Mutating a nanobody against the nitrogen regulatory protein P-II

An arginine projects from a helix of the nitrogen regulatory protein P-II of Alphaproteobacteria, with leucines and a proline close by. This helix, a second helix and the loop that follows it form the site considered here. All structures and effects on binding are computed rather than measured, and reflect a model's judgement of the interface.

Target sequence: MSISATQRVRIEILVDAPLVRLVVATAKEAGVTGYTLVRALGGEGAGGAWREDRVTGAADTKMIFLSVTTTEVADQLVEAFTPLLDSHRLIVWRSMVEVIRSEKF

Starting nanobody: QVQLQESGGGLVQAGGSLRLSCKASGITVSTYFVTWYRQAPGKERELVALIDPDDVRYTVDSVKGRFTISRDNVQNTVYLEMNNLKPEDTAVYYCNALDYKELKHYWGQGTQVTVSS

The predicted pose of the binder on its target:
């Protein structure tokens, strides 16, 4: 087996900060073994502009859950979160990536 | 069969209080992420509060200090205690229970809260 490059799925979930524990718990049960949380500074969507503002605190803080994982685990995550997209205001996207040293993902 | 039944809504004057209940049957509510949402006419459903299986609790900033989420495991019920209610709290309130282990979720039918000025 070649270890120079391997196909994996990069999955990202934009989520309101209070819900990040739900996303992490669900991802672990689906088989995710590693992830990174990224703080979002602000953005705009169908519901209007939102922004982390240091003057007013973190009232609209969002996080991105980021993981590179197998197709099987990514599929389980998408299935788990599809019925929650509207109710929990999740934005989920994925891409195919090549990884180096695939045993870490 | 799994059911979530919300109750405790109604009409209240601004500054008043209500306690909403989400009674569960067919599941043990303490093993779920339970979320209260609300939806006002013409607006998107929005998160209000959450309690997780480890009893960690969250409320959004717009209701922080006014709303409290809690759980009674004997009654298999999650509560939303709402104090100092404002007209902008007027909405249908829903509870949702998510089993992160089986990747399933359930909704209640909602209870109307109306806050008059």
């Amino acid at each position: 087996m070649s270890i120079s490059a391997t196909q994996r799925v990069r999955i990202e979930i934009l989520v309101d900060a209070p819900l990040v524990r739900l996303v992490v718990a669900t991802a672990k049960e689906a088989g995710v073994t590693g992830y990174t949380l990224v703080r979002a500074l602000g953005g705009e969507g169908a519901g209007g502009a939102w922004r982390e503002d240091r003057v007013t605190g973190a009232a609209d803080t969002k996080m991105i859950f980021l993981s590179v994982t197998t197709t099987e685990v990514a599929d389980q995550l998408v299935e788990a979160f599809t019925p929650l997209l509207d109710s929990h205001r999740l934005i989920v996207w994925r891409s195919m990536v090549e990884v180096i040293r695939s045993e870490k993902f | 069969q799994v059911q979530l039944q919300e109750s405790g809504g109604g009409l209240v004057q601004a500054g008043g209080s209500l306690r909403l209940s989400c009674k569960a049957s067919g599941i043990t509510v303490s093993t779920y992420f339970v979320t209260w949402y609300r939806q006002a006419p013409g607006k998107e459903r929005e998160l209000v509060a959450l309690i997780d299986p480890d009893d960690v609790r969250y409320t959004v900033d717009s209701v922080k200090g006014r709303f409290t989420i809690s759980r009674d495991n004997v009654q298999n019920t999650v509560y939303l205690e709402m104090n100092n209610l404002k007209p902008e709290d007027t909405a249908v309130y829903y509870c949702n229970a998510l089993d992160y282990k089986e990747l399933k979720h359930y909704w209640g039918q909602g209870t109307q809260v109306t806050v008059s000025s």

Residues are numbered sequentially along each chain, not by an antibody scheme. Each round is compared with the working design, the best obtained up to that point.

Round 1. If we mutate histidine 105 to phenylalanine, the prediction is roughly steady binding. Either ring at this CDR3 position rests on the target's Pro83 and Leu84, so the more hydrophobic one finds no new partner. The working design keeps histidine.

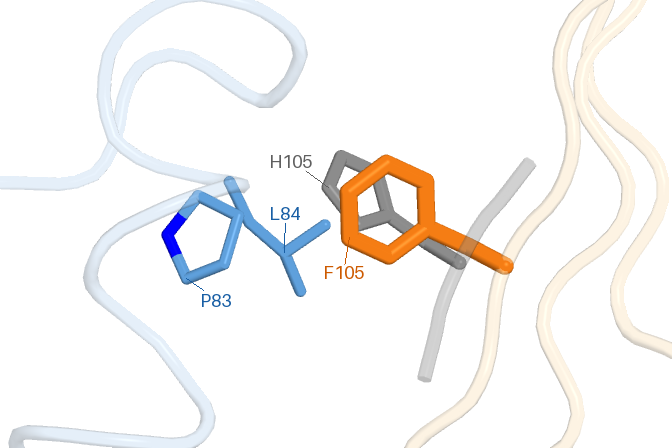
Histidine 105 to phenylalanine beside the target's Pro83 and Leu84, with the old side chain gray, the new one orange and target residues blue. In every panel, a dashed line is a polar contact in that particular model; the description keeps to bonds found in a majority of the models.

Round 2. For threonine 35 to lysine, the model expects binding to fall. This CDR1 threonine only grazes the target's His88, and with lysine the complex cannot be placed reliably. A long, charged side chain may be hard to accommodate here, and threonine stays.

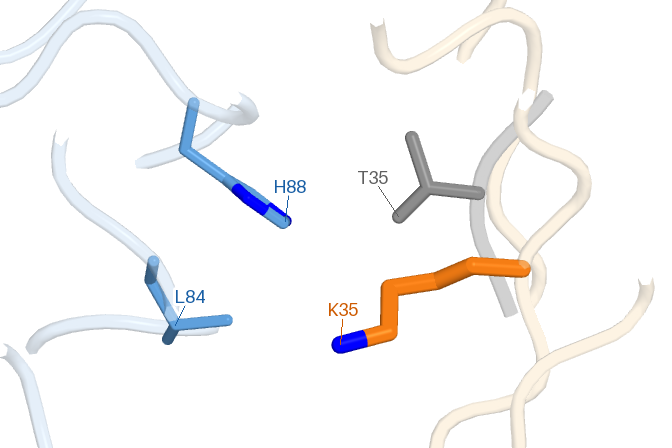
Threonine 35 to lysine, with the target's Leu84 and His88.

Round 3. On this prediction, tyrosine 100 to asparagine would make little difference to binding. The CDR3 tyrosine lies across the target's Ala25, Thr26 and Glu29, whereas asparagine touches only Ala25 and hydrogen-bonds to its backbone. That bond may offset the lost packing. Tyrosine is retained.

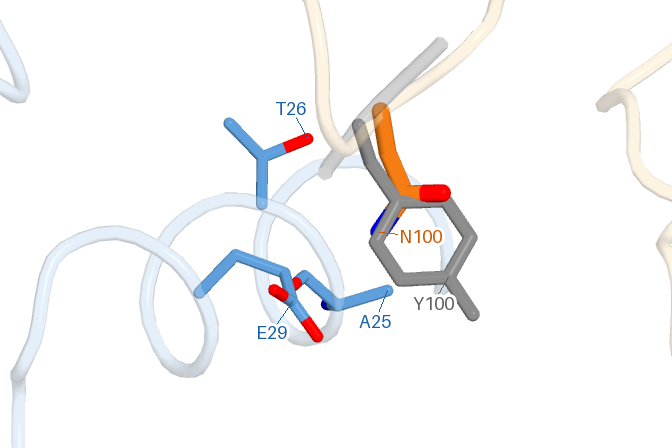
Tyrosine 100 to asparagine, with the target's Ala25, Thr26 and Glu29.

Round 4. If we change lysine 101 to asparagine, predicted binding goes down. The lysine, also in CDR3, lies against the target's Glu29; the shorter, neutral asparagine yields no dependable model of the complex. Reach or positive charge may matter beside this glutamate, so lysine remains.

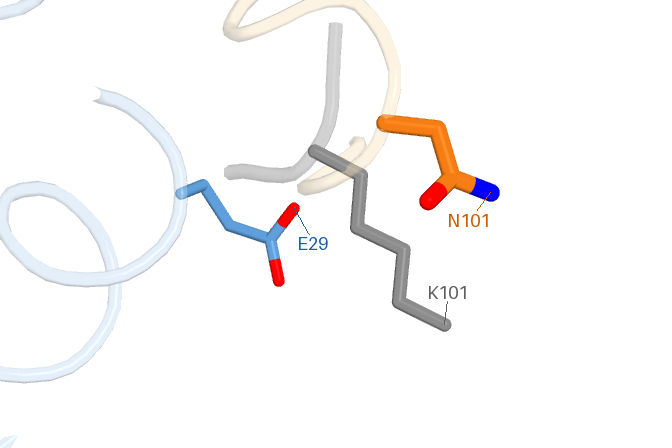
Lysine 101 to asparagine, with the target's Glu29.

Round 5. If we introduce leucine 50 to aspartate together with tyrosine 100 to proline, the model shows looser binding. Leu50 in CDR2 had brushed the target's Leu19, and Tyr100 had covered Ala25, Thr26 and Glu29, but the double mutant has no trustworthy arrangement. Either a charge beside a leucine or a proline constraining CDR3 could be responsible. Neither is kept.

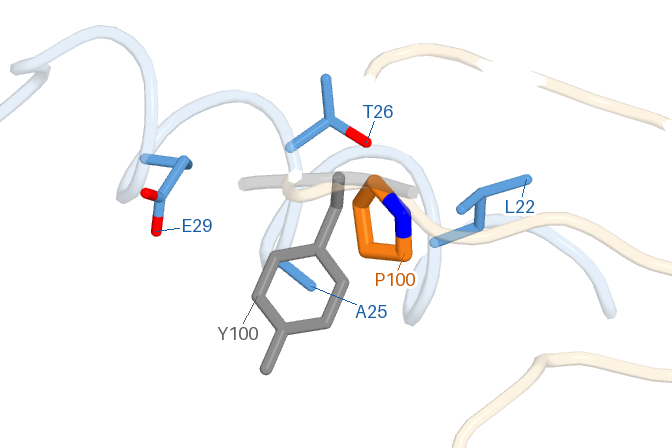
Tyrosine 100 to proline, with the target's Leu22, Ala25, Thr26 and Glu29.

Round 6. For leucine 50 to valine, binding is expected to rise. Where leucine scarcely reached the target's Leu19, valine sits against both Pro18 and Leu19. Its compact, branched shape probably lets CDR2 settle closer to this hydrophobic patch. Val50 enters the working design.

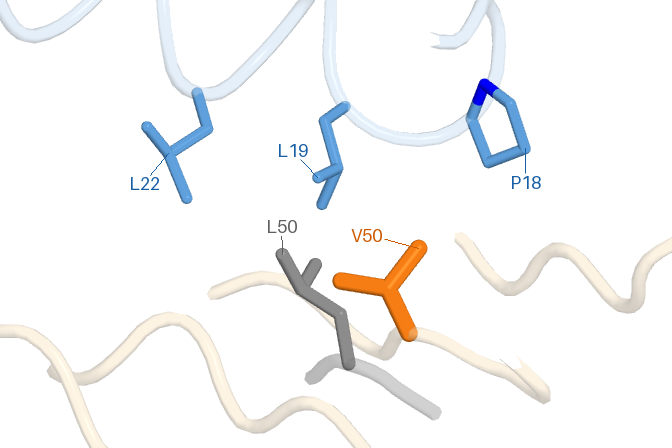
Leucine 50 to valine, with the target's Pro18, Leu19 and Leu22.

Round 7. On this prediction, leucine 103 to glutamine combined with histidine 105 to asparagine would make binding stronger. Gln103 preserves the leucine's contact with the target's Ala80, while Asn105 exchanges packing on Pro83 for a hydrogen bond to Ser87. The binder's Asn96 also gains a hydrogen bond to the target's His88. These polar pairings plausibly suit the loop, although neither mutation can be credited alone. Both are carried forward.

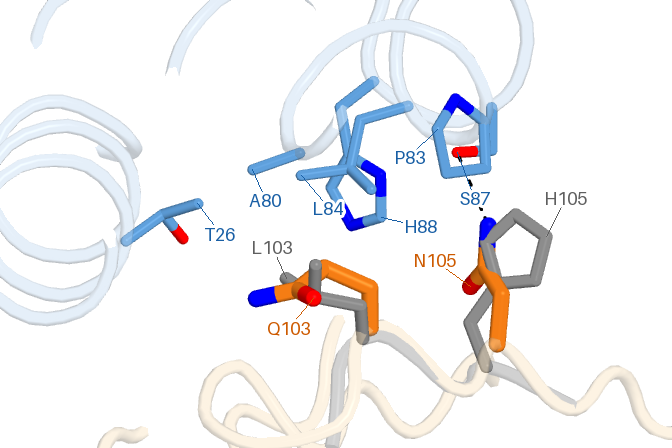
Histidine 105 to asparagine and leucine 103 to glutamine, with the target's Thr26, Ala80, Pro83, Leu84, Ser87 and His88.

Round 8. If we make phenylalanine 33 a lysine, predicted binding drops sharply. The CDR1 ring covers the target's Arg21, Leu22 and Ala25, and with lysine the model finds no convincing placement. Losing this hydrophobic cover is a likely cause, perhaps compounded by repulsion from Arg21. Phenylalanine stays.

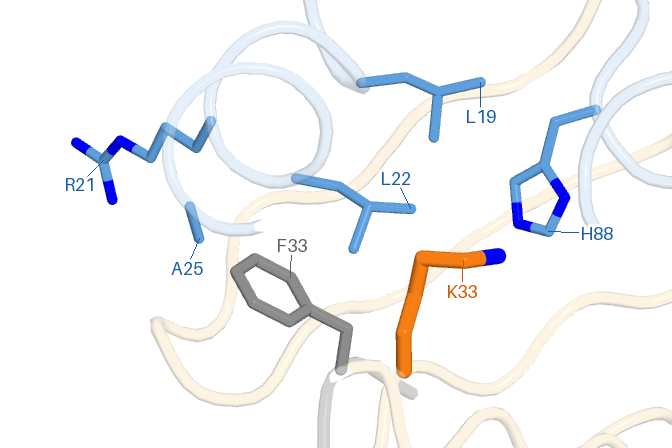
Phenylalanine 33 to lysine, with the target's Leu19, Arg21, Leu22, Ala25 and His88.

Round 9. If we introduce phenylalanine 33 to aspartate, the computed result is much looser binding. Aspartate forms a salt bridge with the target's Arg21, but the packing on Leu22 and Ala25 disappears and the nanobody docks differently. Since both charges fare badly, the ring's nonpolar surface appears to be what counts, and it is retained.

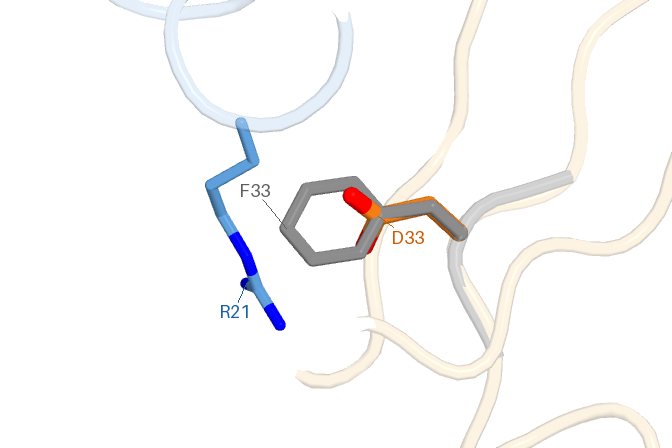
Phenylalanine 33 to aspartate, with the target's Arg21 and the old binder laid onto the new pose.

Round 10. For lysine 101 to tyrosine, the model expects binding to decline. Tyrosine still lies against the target's Glu29, so contact alone seems insufficient. Asparagine and tyrosine both remove the positive charge, which suggests that attraction to the glutamate contributes. The working design keeps lysine.

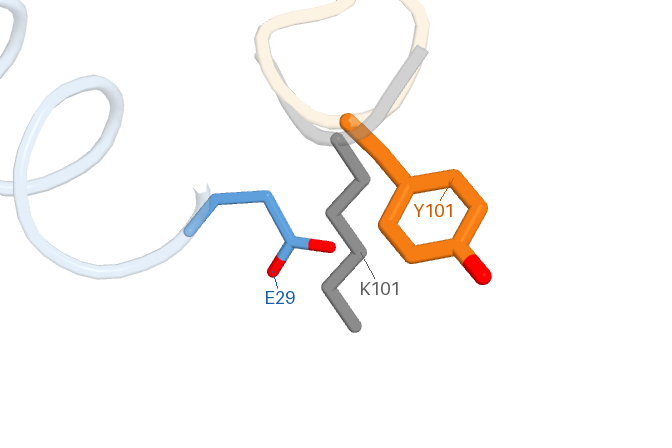
Lysine 101 to tyrosine, with the target's Glu29.

Round 11. On this prediction, leucine 98 to valine would leave binding about the same. The smaller CDR3 residue holds on to the target's Leu22 and Leu84 but loses His88, and the binder's Asp61 comes near the like-charged Asp60 of the target. Hydrophobic contact with the leucines apparently suffices. Leu98 is left in place.

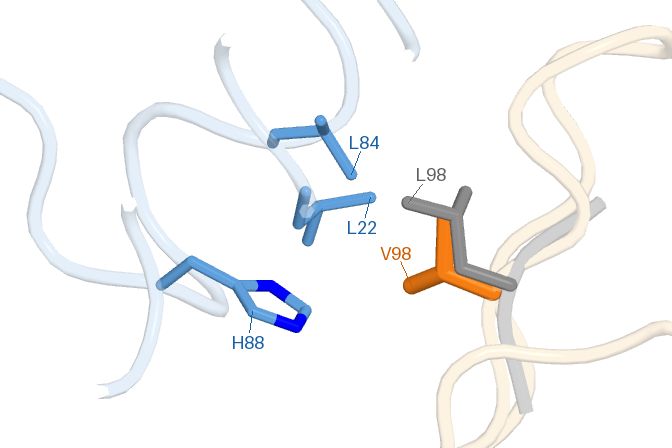
Leucine 98 to valine, with the target's Leu22, Leu84 and His88.

Round 12. If we shorten tyrosine 58 to alanine, predicted binding goes up markedly. The CDR2 tyrosine touched the target's Pro18 and Arg21; alanine touches only Pro18. In the binder's framework, Arg45 gains a hydrogen bond to the backbone of the target's Ser87, and Leu47 now meets the target's Asp16. The bulky ring may have been holding the framework away from the surface. Ala58 joins the working design.

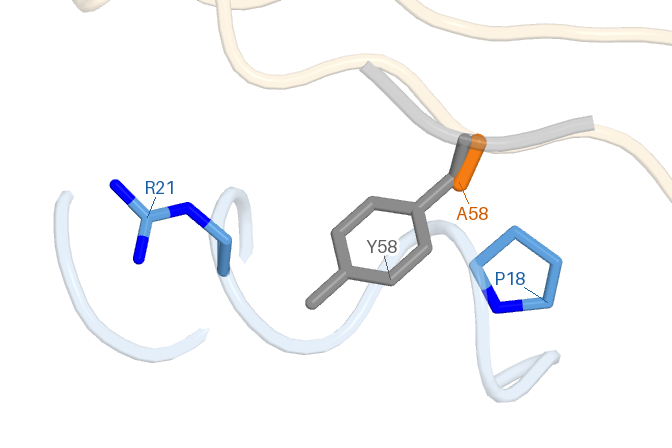
Tyrosine 58 to alanine, with the target's Pro18 and Arg21.

Round 13. If we introduce tyrosine 100 to arginine, the model shows weaker binding. Tyrosine rested on the target's Ala25 and Thr26, while arginine contacts Leu22 and Thr26 and forms a salt bridge with Glu29. However, the binder's Lys101 loses Glu29, and its Leu98 and Asn105 lose their packing on the target's His88. The new bridge seems to come at the expense of the rest of CDR3, and tyrosine stays.

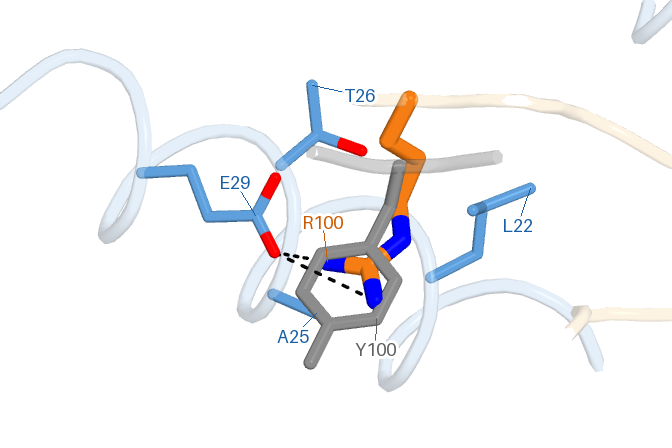
Tyrosine 100 to arginine, with the target's Leu22, Ala25, Thr26 and Glu29.

Round 14. For valine 50 back to leucine, paired with glutamine 103 to phenylalanine, binding is expected to fall. Phe103 reaches beyond the target's Ala80 to Thr26, Glu29 and Ala30, but Leu50 keeps only Leu19, giving up Pro18. The binder's Leu47 and Leu98 also lose the target's Asp16 and His88, respectively. The reversion could explain the decline, given round 6, but the phenylalanine's own effect is unresolved. Neither is adopted.

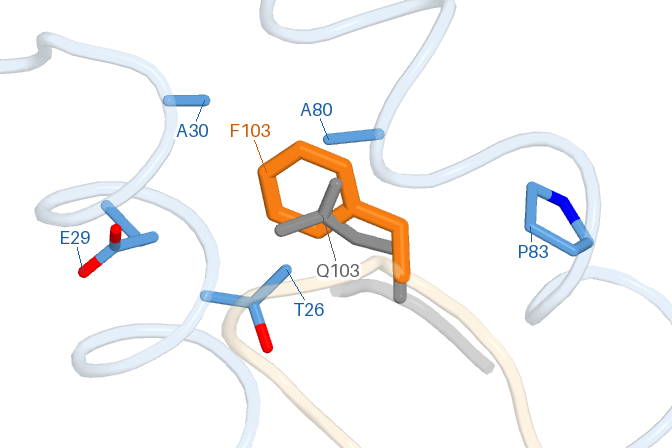
Glutamine 103 to phenylalanine, with the target's Thr26, Glu29, Ala30, Ala80 and Pro83.

Round 15. On this prediction, valine 56 to isoleucine would scarcely alter binding. Both side chains lean from CDR2 onto the target's Arg21. Elsewhere, the binder's Glu44 touches the target's Gly47 and its Glu46 approaches the target's Asp60, a like charge, with no evident net effect. Valine remains.

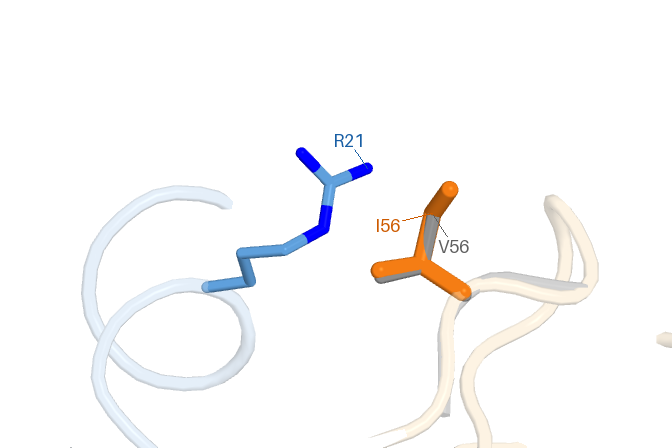
Valine 56 to isoleucine, with the target's Arg21.

Round 16. If we lengthen aspartate 54 to glutamate, predicted binding stays about level. Either acid in this CDR2 position forms a salt bridge with the target's Arg21, whose flexible side chain presumably accommodates both lengths. The binder's Glu46 again nears the target's Asp60. Aspartate is kept.

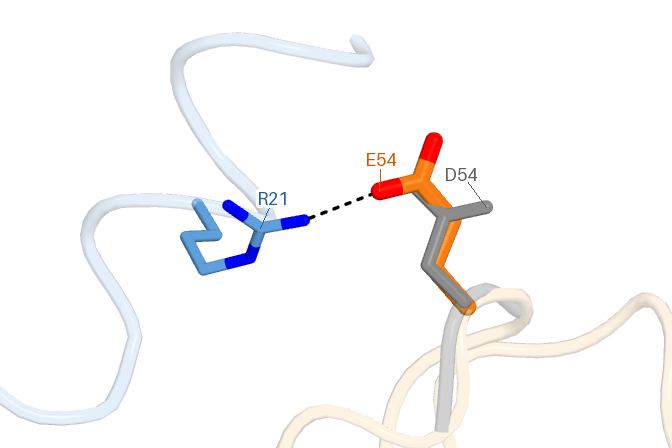
Aspartate 54 to glutamate, with the target's Arg21.

The best design is therefore that of round 12, carrying Val50, Ala58, Gln103 and Asn105. Its interface is modelled with confidence, and it is predicted to bind far better than the starting nanobody.

Final nanobody: QVQLQESGGGLVQAGGSLRLSCKASGITVSTYFVTWYRQAPGKERELVAVIDPDDVRATVDSVKGRFTISRDNVQNTVYLEMNNLKPEDTAVYYCNALDYKEQKNYWGQGTQVTVSS

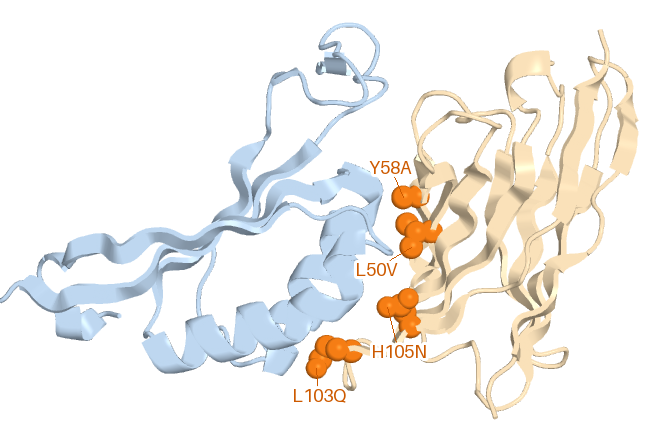
The whole final complex, with the target pale blue, the binder pale orange and side chains that differ from the start shown as orange spheres.

The predictions favor a binder that surrounds the target's Arg21 with acids at positions 52 and 54 and covers the adjacent Leu22 and Ala25 with Phe33. They prefer small nonpolar residues, Val50 and Ala58, against the target's Pro18 and Leu19, an aliphatic residue at 98 on Leu22 and Leu84, and Lys101 beside Glu29. Near the target's Ser87 and His88, the favored design offers hydrogen bonds from Tyr37, Asn96 and Asn105, the last introduced together with Gln103. Its framework residues Glu44 and Arg45 pair with the target's Arg89 and Asp86, although those pairings were not tested by mutation.

Conservative changes at binder positions 54, 56 and 98 appear tolerated, as does asparagine at 100. The predictions argue against a charge at 33, lysine at 35, tyrosine at 58, arginine at 100 and a neutral replacement at 101. A new salt bridge is not favored when it displaces the packing around it.